The target is Bacteriocin-protection protein: MAKKGAVHQLPADLRKALTSSKAVQAAWEDITPLARNEWICWVISAKKVETRSRRIERTRTELMEGMRRPCCWAGCPHR

The starting binder is a nanobody (VHH), numbered sequentially along its chain: QVQLQESGGGLVQAGGSLRLSCTVSGRTISTSTMGWFRQAAGKGREFVAAMNMRIDITYHTDSVKGRFTISKDSAKNTMYLQMNSLKPEDTAVYYCAHLSPDGYVKKESSYDNWGQGTQVTVSS

The predicted pose of the binder on its target:
């Protein structure tokens, strides 16, 4: 059981959305490393481009609403 | 051991103001998110306002936006809720609470420590 896949790198498209405002970026940097990994895992697990785009936008908006983890998702297998 | 203690509740006429305090011991608030909830008689406890103390982002439920202001005094390890333009529907027991690291700011079950509550009564 290697832990190599337990930490996802921040993909460029998500990074662009997260740096779109200082408030979003501050919220992203404030949540835990585990929570950041869950958001990334949720985004990259999308199989279709439109689903991925939708999840990226939801990451941005839900962070600003005070959500620190993705809502109602079964979870990243790399948790 | 973390303990939270509210104060400042009381009876006030509609249109009046009160300031609630939440003093925290056993943990600094400066790196925490802290929230205010309220519970009217016979109802569930509902979110009012919160502040992420590290990055100074605040959250308010719609019914109090513009009337309630959350603030802090880090030296006293104390959070405040300034309540202006009070209405009878604001009558409730007000609780302060500490958010768990991975919690949702507006969700009651995401808070891991609670104060005992302070009664606010707004007469018409």
């Amino acid at each position: 059981m290697a832990k190599k896949g337990a930490v996802h790198q921040l993909p460029a498209d998500l990074r662009k959305a997260l740096t779109s405002s200082k408030a979003v970026q501050a919220a992203w940097e404030d949540i835990t490393p585990l929570a950041r990994n869950e958001w990334i895992c949720w985004v990259i697990s999308a199989k279709k481009v439109e689903t991925r785009s939708r999840r990226i936008e939801r990451t941005r908006t839900e962070l600003m609403e005070g959500m620190r983890r993705p809502c109602c998702w079964a979870g990243c297998p790399h948790r | 051991q973390v303990q939270l203690q509210e104060s400042g509740g009381g009876l006030v006429q509609a249109g009046g103001s009160l300031r609630l305090s939440c003093t925290v011991s056993g943990r600094t608030i400066s790196t925490s998110t802290m929230g205010w909830f309220r519970q009217a008689a016979g109802k569930g406890r509902e979110f009012v306002a919160a502040m992420n103390m590290r990055i100074d982002i605040t959250y308010h439920t719609d019914s109090v936006k513009g009337r309630f202001t959350i603030s802090k005094d880090s030296a006293k390890n104390t959070m405040y809720l300034q309540m202006n333009s009070l209405k009878p529907e604001d009558t409730a027991v007000y609780y302060c609470a500490h958010l768990s690291p991975d919690g949702y700011v507006k969700k009651e079950s995401s808070y891991d420590n609670w104060g005992q509550g302070t009664q606010v009564t707004v007469s018409s």

Every statement about binding rests on a predicted interface, so structures and outcomes alike are computed rather than measured.

Trial 1 applies p.Val105Arg/p.Lys106Arg to CDR3 of the starting design, which serves as the reference until something surpasses it. Val105 rests against the target's Gly66 and shares a backbone hydrogen bond with it, while Lys106 only grazes the target's Glu65. Predicted affinity decreases. No reliable binding mode emerges, perhaps because a long, charged arginine fits poorly where compact valine lets the two backbones meet.

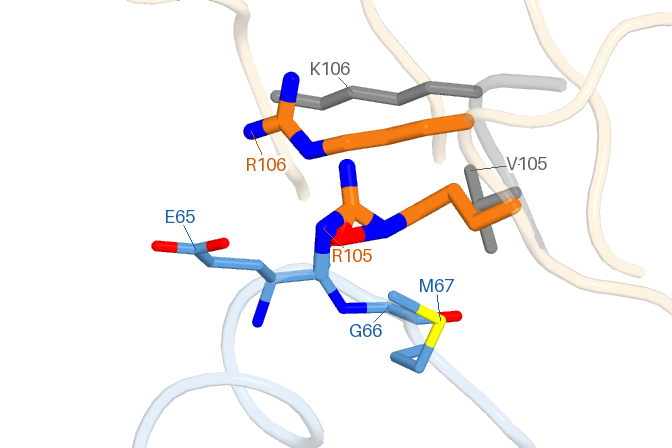
The p.Val105Arg/p.Lys106Arg changes near target Glu65, Gly66 and Met67, with old side chains in gray, new ones in orange and target residues in blue. These views use one predicted model apiece and draw its polar contacts as dashes; the text counts only contacts that most of the models share.

Trial 2 makes p.Ile55Val/p.Asp102Leu. Ile55, in CDR2, lies against Ala26 and Ala27 of a target helix, and Asp102, in CDR3, hydrogen-bonds to the target's Thr32 and touches Arg69. The pair is expected to hurt. The complex becomes uncertain, and either change could be responsible: valine has less reach, and leucine cannot supply aspartate's hydrogen bond.

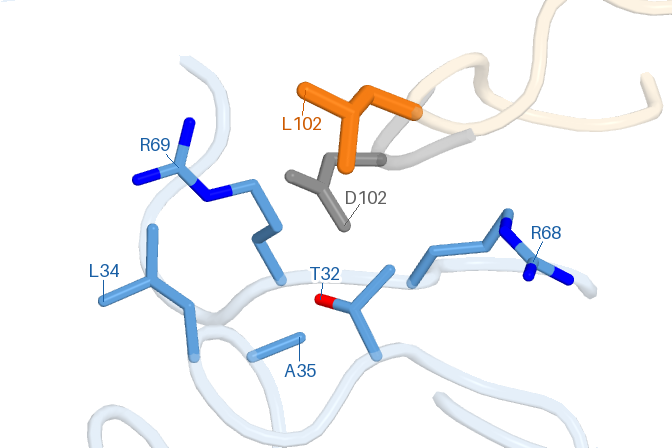
The p.Asp102Leu change beside target Thr32, Arg68 and Arg69.

In trial 3, p.Asn52Lys/p.Pro101Asp replaces a CDR2 asparagine that hydrogen-bonds to the target's Asp30 and a CDR3 proline with no lasting target contact. This is predicted to be harmful, and the binder has no clear placement. Although lysine complements Asp30 in charge, it may be too long for the site, or losing proline may loosen CDR3.

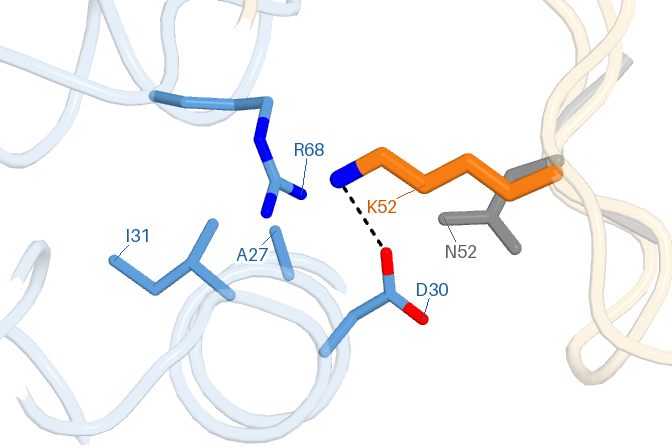
The p.Asn52Lys change with target Ala27, Asp30, Ile31 and Arg68.

Trial 4, p.Arg54Asn/p.Asp102Asn, neutralizes two binder charges. Arg54, in CDR2, forms a salt bridge with the target's Asp30, and Asp102 contacts Thr32 and Arg69. The changes are expected to reduce affinity. With no dependable structure the cause is open, but asparagine can neither keep the salt bridge nor complement the nearby target arginines in charge.

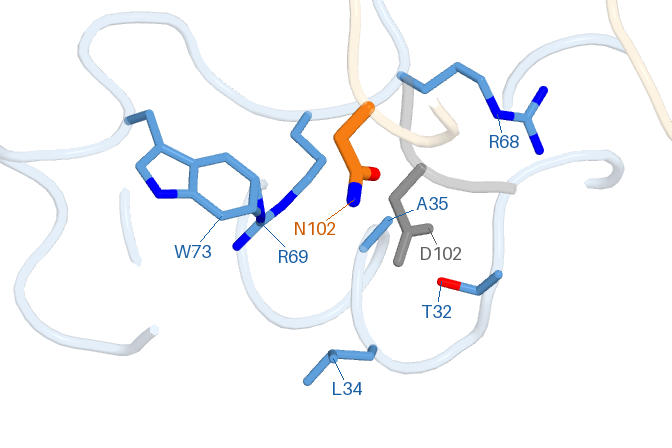
The p.Asp102Asn change among target Thr32, Arg68, Arg69 and Trp73.

Trial 5 introduces p.Thr33Ile/p.Gly103Trp. Thr33, in CDR1, has no persistent target contact, and Gly103, in CDR3, just brushes the target's Gly66 and Arg68. Predicted affinity increases, and this design becomes the reference. Ile33 now leans on Arg68, while Trp103 lightly touches Gly66, Arg68 and Arg79. The added nonpolar surface plausibly improves the fit to this target loop, though neither change can be credited alone. The gain comes even though the binder's Arg54 now sits near the like-charged Arg68.

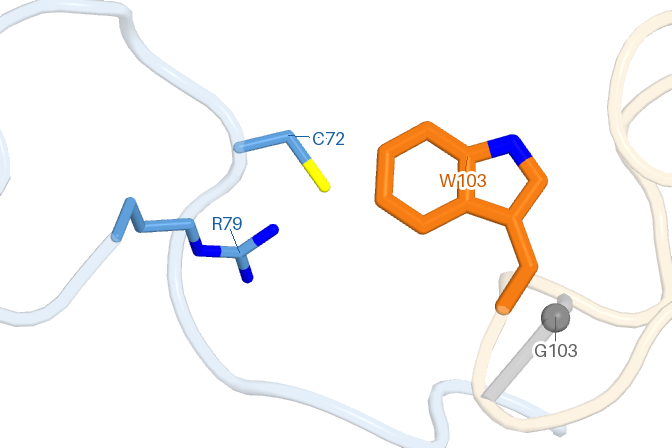
The p.Gly103Trp change with target Cys72 and Arg79.

Trial 6 tests p.Ile55Phe/p.Lys106His. In the new reference, Ile55 sits against the target's Ala26 and Asp30, and Lys106 forms a salt bridge with Glu65. The pair is expected to hurt badly. No credible complex is modelled. Phenylalanine may crowd the helix, and histidine, shorter and mostly uncharged, is a poor substitute in a salt bridge.

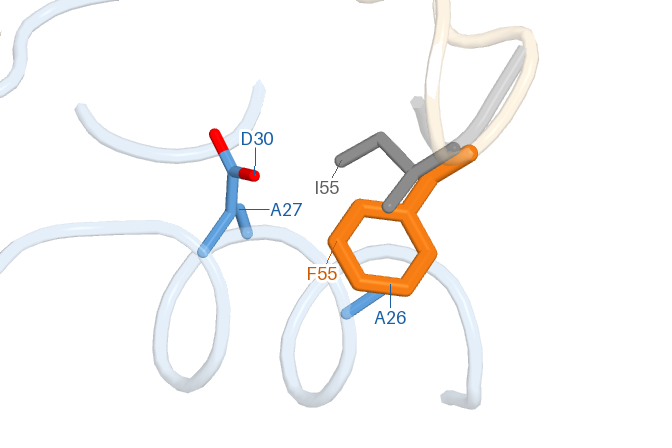
The p.Ile55Phe change facing target Ala26, Ala27 and Asp30.

Trial 7, p.Ile33Ser/p.Trp103Gly, alters the isoleucine resting on the target's Arg68 and the tryptophan skimming Gly66, Arg68 and Arg79. Predicted affinity decreases sharply, and the binder's position becomes unclear. This fits trial 5 in suggesting that bulk matters at one or both positions, again without separating them.

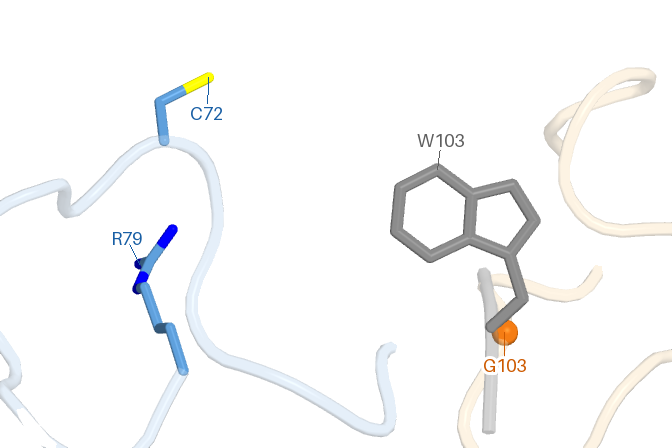
The p.Trp103Gly change with target Cys72 and Arg79.

Trial 8 combines p.Arg54Asn/p.Tyr104Phe. Arg54 pairs with the target's Asp30 while lying near Arg68, and Tyr104, in CDR3, covers the target's Gly66 and Met67. The combination is predicted to be harmful. Asn54 makes a hydrogen bond to Asp30 in place of the salt bridge, and Phe104 keeps Met67 but loses Gly66. These weaker contacts apparently outweigh any relief of the repulsion from Arg68.

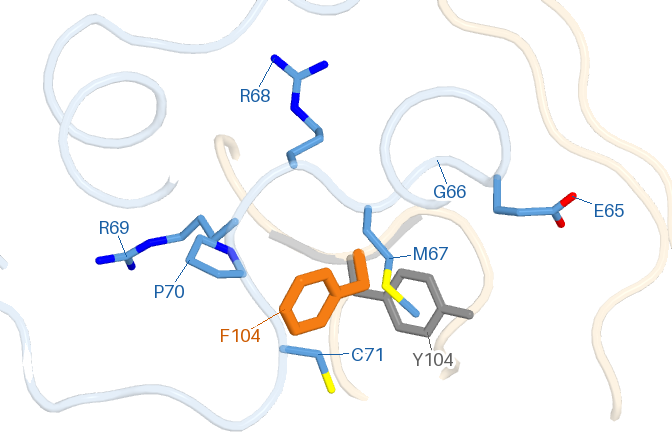
The p.Tyr104Phe change along the target stretch from Glu65 to Cys71.

Trial 9 makes the single change p.Tyr104Ser, replacing the ring that lies on the target's Gly66 and Met67. It is expected to reduce affinity. Ser104 makes only glancing contact with Gly66, Met67 and Arg68. Because the change stands alone, the loss belongs to this position, and it suggests that a hydroxyl cannot make up for the broad surface of the ring.

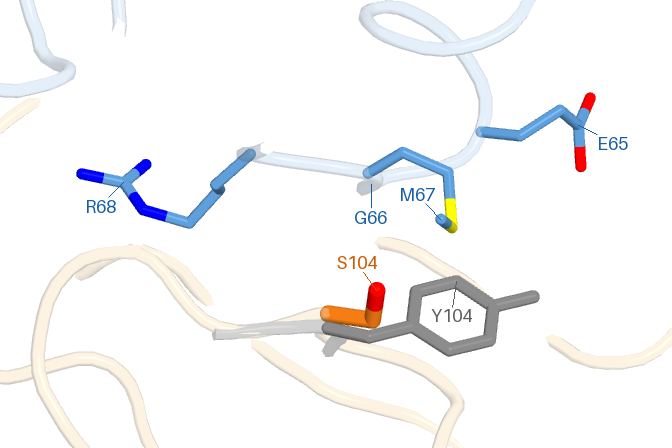
The p.Tyr104Ser change beside target Glu65, Gly66, Met67 and Arg68.

In trial 10, p.Asn52Asp/p.Leu99Gly alters the hydrogen-bond partner of the target's Asp30 and a CDR3 leucine at the fringe of Arg68. A large decrease in affinity is predicted, with no settled binding mode. Asp52 would set one negative charge against another, and Gly99 could make the loop too flexible.

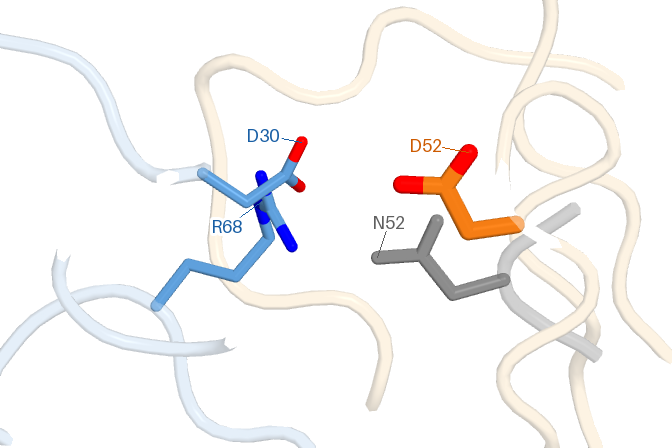
The p.Asn52Asp change near target Asp30 and Arg68.

Trial 11 is p.Tyr104Phe/p.Lys106Val, affecting the binder's cover over Gly66 and Met67 and its salt bridge to Glu65. The pair is predicted to be very harmful, and the modelled complex is unreliable. Phe104 still allowed a defined interface in trial 8, so suspicion falls on the loss of lysine, although that change is not isolated.

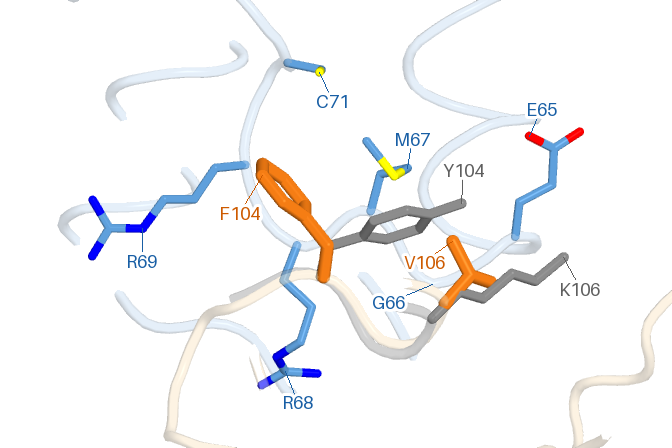
The p.Tyr104Phe/p.Lys106Val changes with target Glu65 through Arg69 and Cys71.

Trial 12 makes p.Val105Ala/p.Lys106Asn, where valine meets the target's Gly66 and lysine pairs with Glu65. This is expected to reduce affinity greatly. The binder finds no convincing placement. Alanine could in principle keep the backbone hydrogen bond but offers less surface, and asparagine lacks both the charge and the reach of lysine.

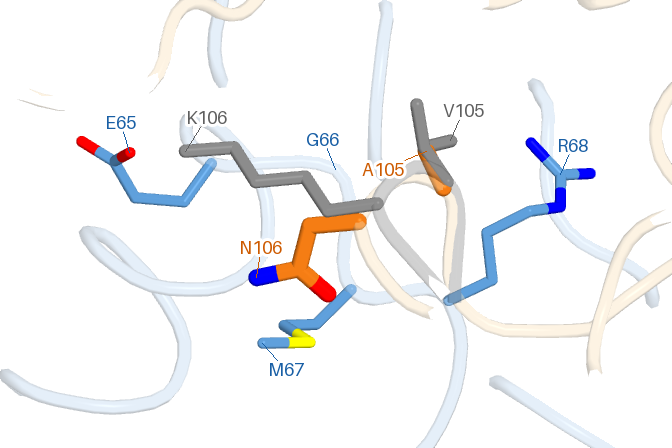
The p.Val105Ala/p.Lys106Asn changes beside target Glu65, Gly66, Met67 and Arg68.

Trial 13 introduces p.Arg54Lys/p.Val105Tyr, at the salt bridge to the target's Asp30 and the close contact with Gly66. Predicted affinity decreases steeply, leaving no trustworthy structure. Lysine keeps the charge but not arginine's flat, multiple hydrogen-bonding tip, and tyrosine may be too large to let the backbones approach.

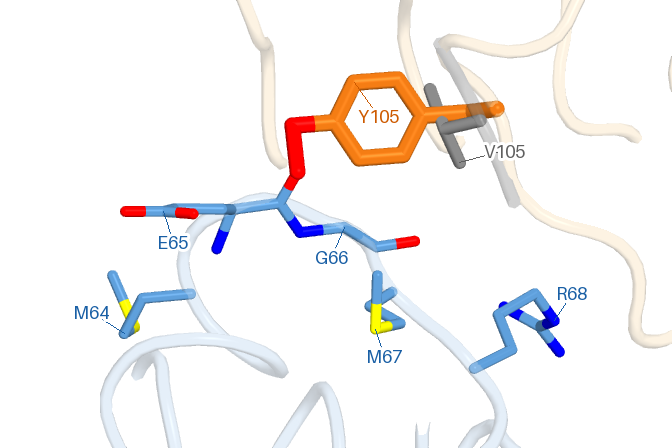
The p.Val105Tyr change along the target stretch from Met64 to Arg68.

Trial 14 changes one CDR2 residue, p.Ile57Met. The isoleucine touches the target's Ala23 and Met64, both in helices. The change is expected to enhance affinity and is carried into the reference. Met57 keeps the contact with Met64 and gives up Ala23, so the contacts alone do not explain the gain. A flexible, unbranched side chain may simply settle more easily on this nonpolar patch.

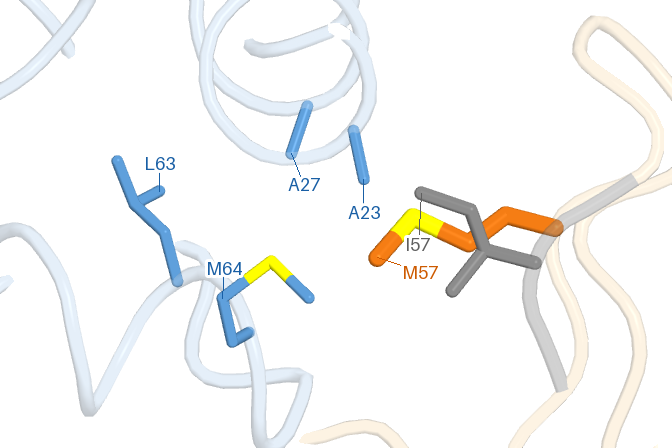
The p.Ile57Met change among target Ala23, Ala27, Leu63 and Met64.

Trial 15, p.Pro101Val/p.Lys107Ser, involves two CDR3 residues with no sustained target contact. The pair is predicted to be helpful, and both changes join the reference. Neither new residue holds a steady contact at this stage, but the binder's Val105 now also reaches the target's Arg68. The benefit is probably indirect, through a shift in the shape of CDR3.

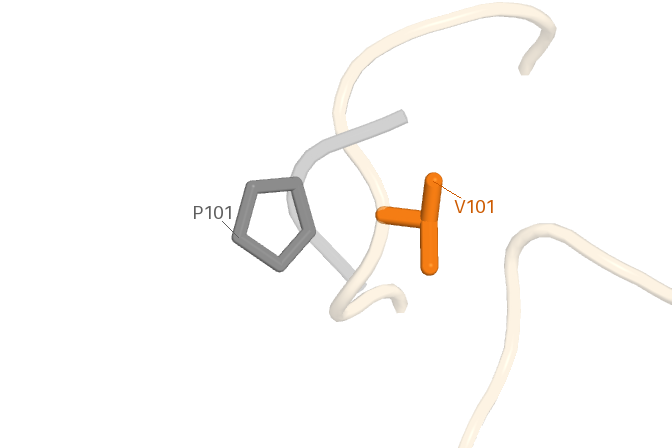
The p.Pro101Val change, with no target residue close enough to be drawn.

Trial 16 tests p.Tyr59Gln/p.Val105Thr. Tyr59, in CDR2, lies over the target's Glu65 and Gly66, and Val105 touches Gly66 and Arg68 while keeping its backbone hydrogen bond. The changes are expected to hurt severely, and the binding mode is unresolved. Glutamine removes an aromatic face, and threonine puts a hydroxyl in place of a valine methyl group, so both may weaken nonpolar contact around Gly66.

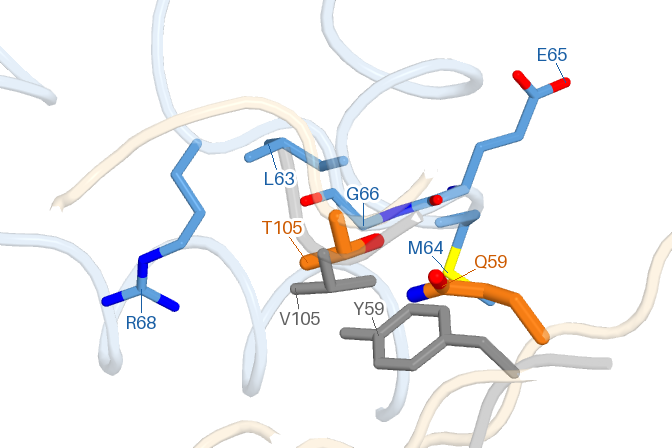
The p.Tyr59Gln/p.Val105Thr changes with target Leu63 through Gly66 and Arg68.

Trial 17 makes p.Ser110Asp/p.Asp112Ala at two CDR3 positions that have no stable contact with the target. Predicted affinity increases, and the reference takes up both changes. Asp110 hydrogen-bonds to the target's His78, while Ala112 stays out of contact. The binder's Trp103 exchanges a contact with Met67 for one with Cys76, and Tyr104 gains His78. Moving the negative charge appears to help CDR3 engage the end of the target chain, though the two changes are not tested separately.

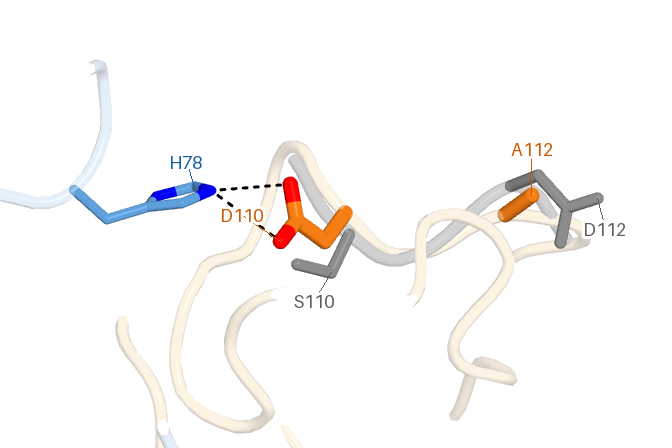
The p.Ser110Asp/p.Asp112Ala changes with target His78.

The best design overall carries p.Thr33Ile/p.Ile57Met/p.Pro101Val/p.Gly103Trp/p.Lys107Ser/p.Ser110Asp/p.Asp112Ala. Its predicted affinity is far higher than that of the start, and its interface is modelled with confidence.

Its sequence is: QVQLQESGGGLVQAGGSLRLSCTVSGRTISTSIMGWFRQAAGKGREFVAAMNMRIDMTYHTDSVKGRFTISKDSAKNTMYLQMNSLKPEDTAVYYCAHLSVDWYVKSESDYANWGQGTQVTVSS

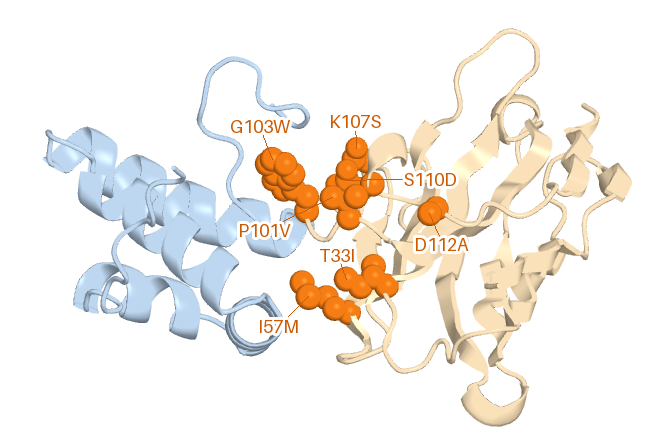
The whole final complex, with the target in pale blue, the binder in pale orange and side chains that differ from the start as orange spheres.

Against this target, the predictions favor a binder that holds the helices with CDR2 and the loop from Gly66 to His78 mainly with CDR3. On the helices, they favor asparagine at binder position 52 and arginine at 54 for the target's Asp30, isoleucine at 55 against Ala26, and flexible methionine at 57 against Ala27 and Met64. Around the target's Glu65, Gly66 and Met67, they favor tyrosines at 59 and 104, compact nonpolar valine at 105 where the backbones pair, and lysine at 106 for the salt bridge.

The target's Arg68 is met by nonpolar Ile33 and by Asp102, which forms a salt bridge with it in the final model. The large ring of binder Trp103 spreads over Arg69, Trp73, Cys76, Pro77 and His78, and the residue hydrogen-bonds to the target backbone from Arg68 to Pro70. Small polar side chains, Ser107 and Asp110, hydrogen-bond to His78.

The predictions disfavor shrinking the ring at 104, stripping bulk from 33 and 103 together, placing an acid beside the target's Asp30, removing the charges at 54, 102 or 106, and changing the size or polarity of Val105. Only the preferences at 57 and 104 rest on single changes, and the others are inferred from pairs. The predicted gains come from keeping the established polar contacts while refining nonpolar fit and changing positions that initially touch the target little or not at all.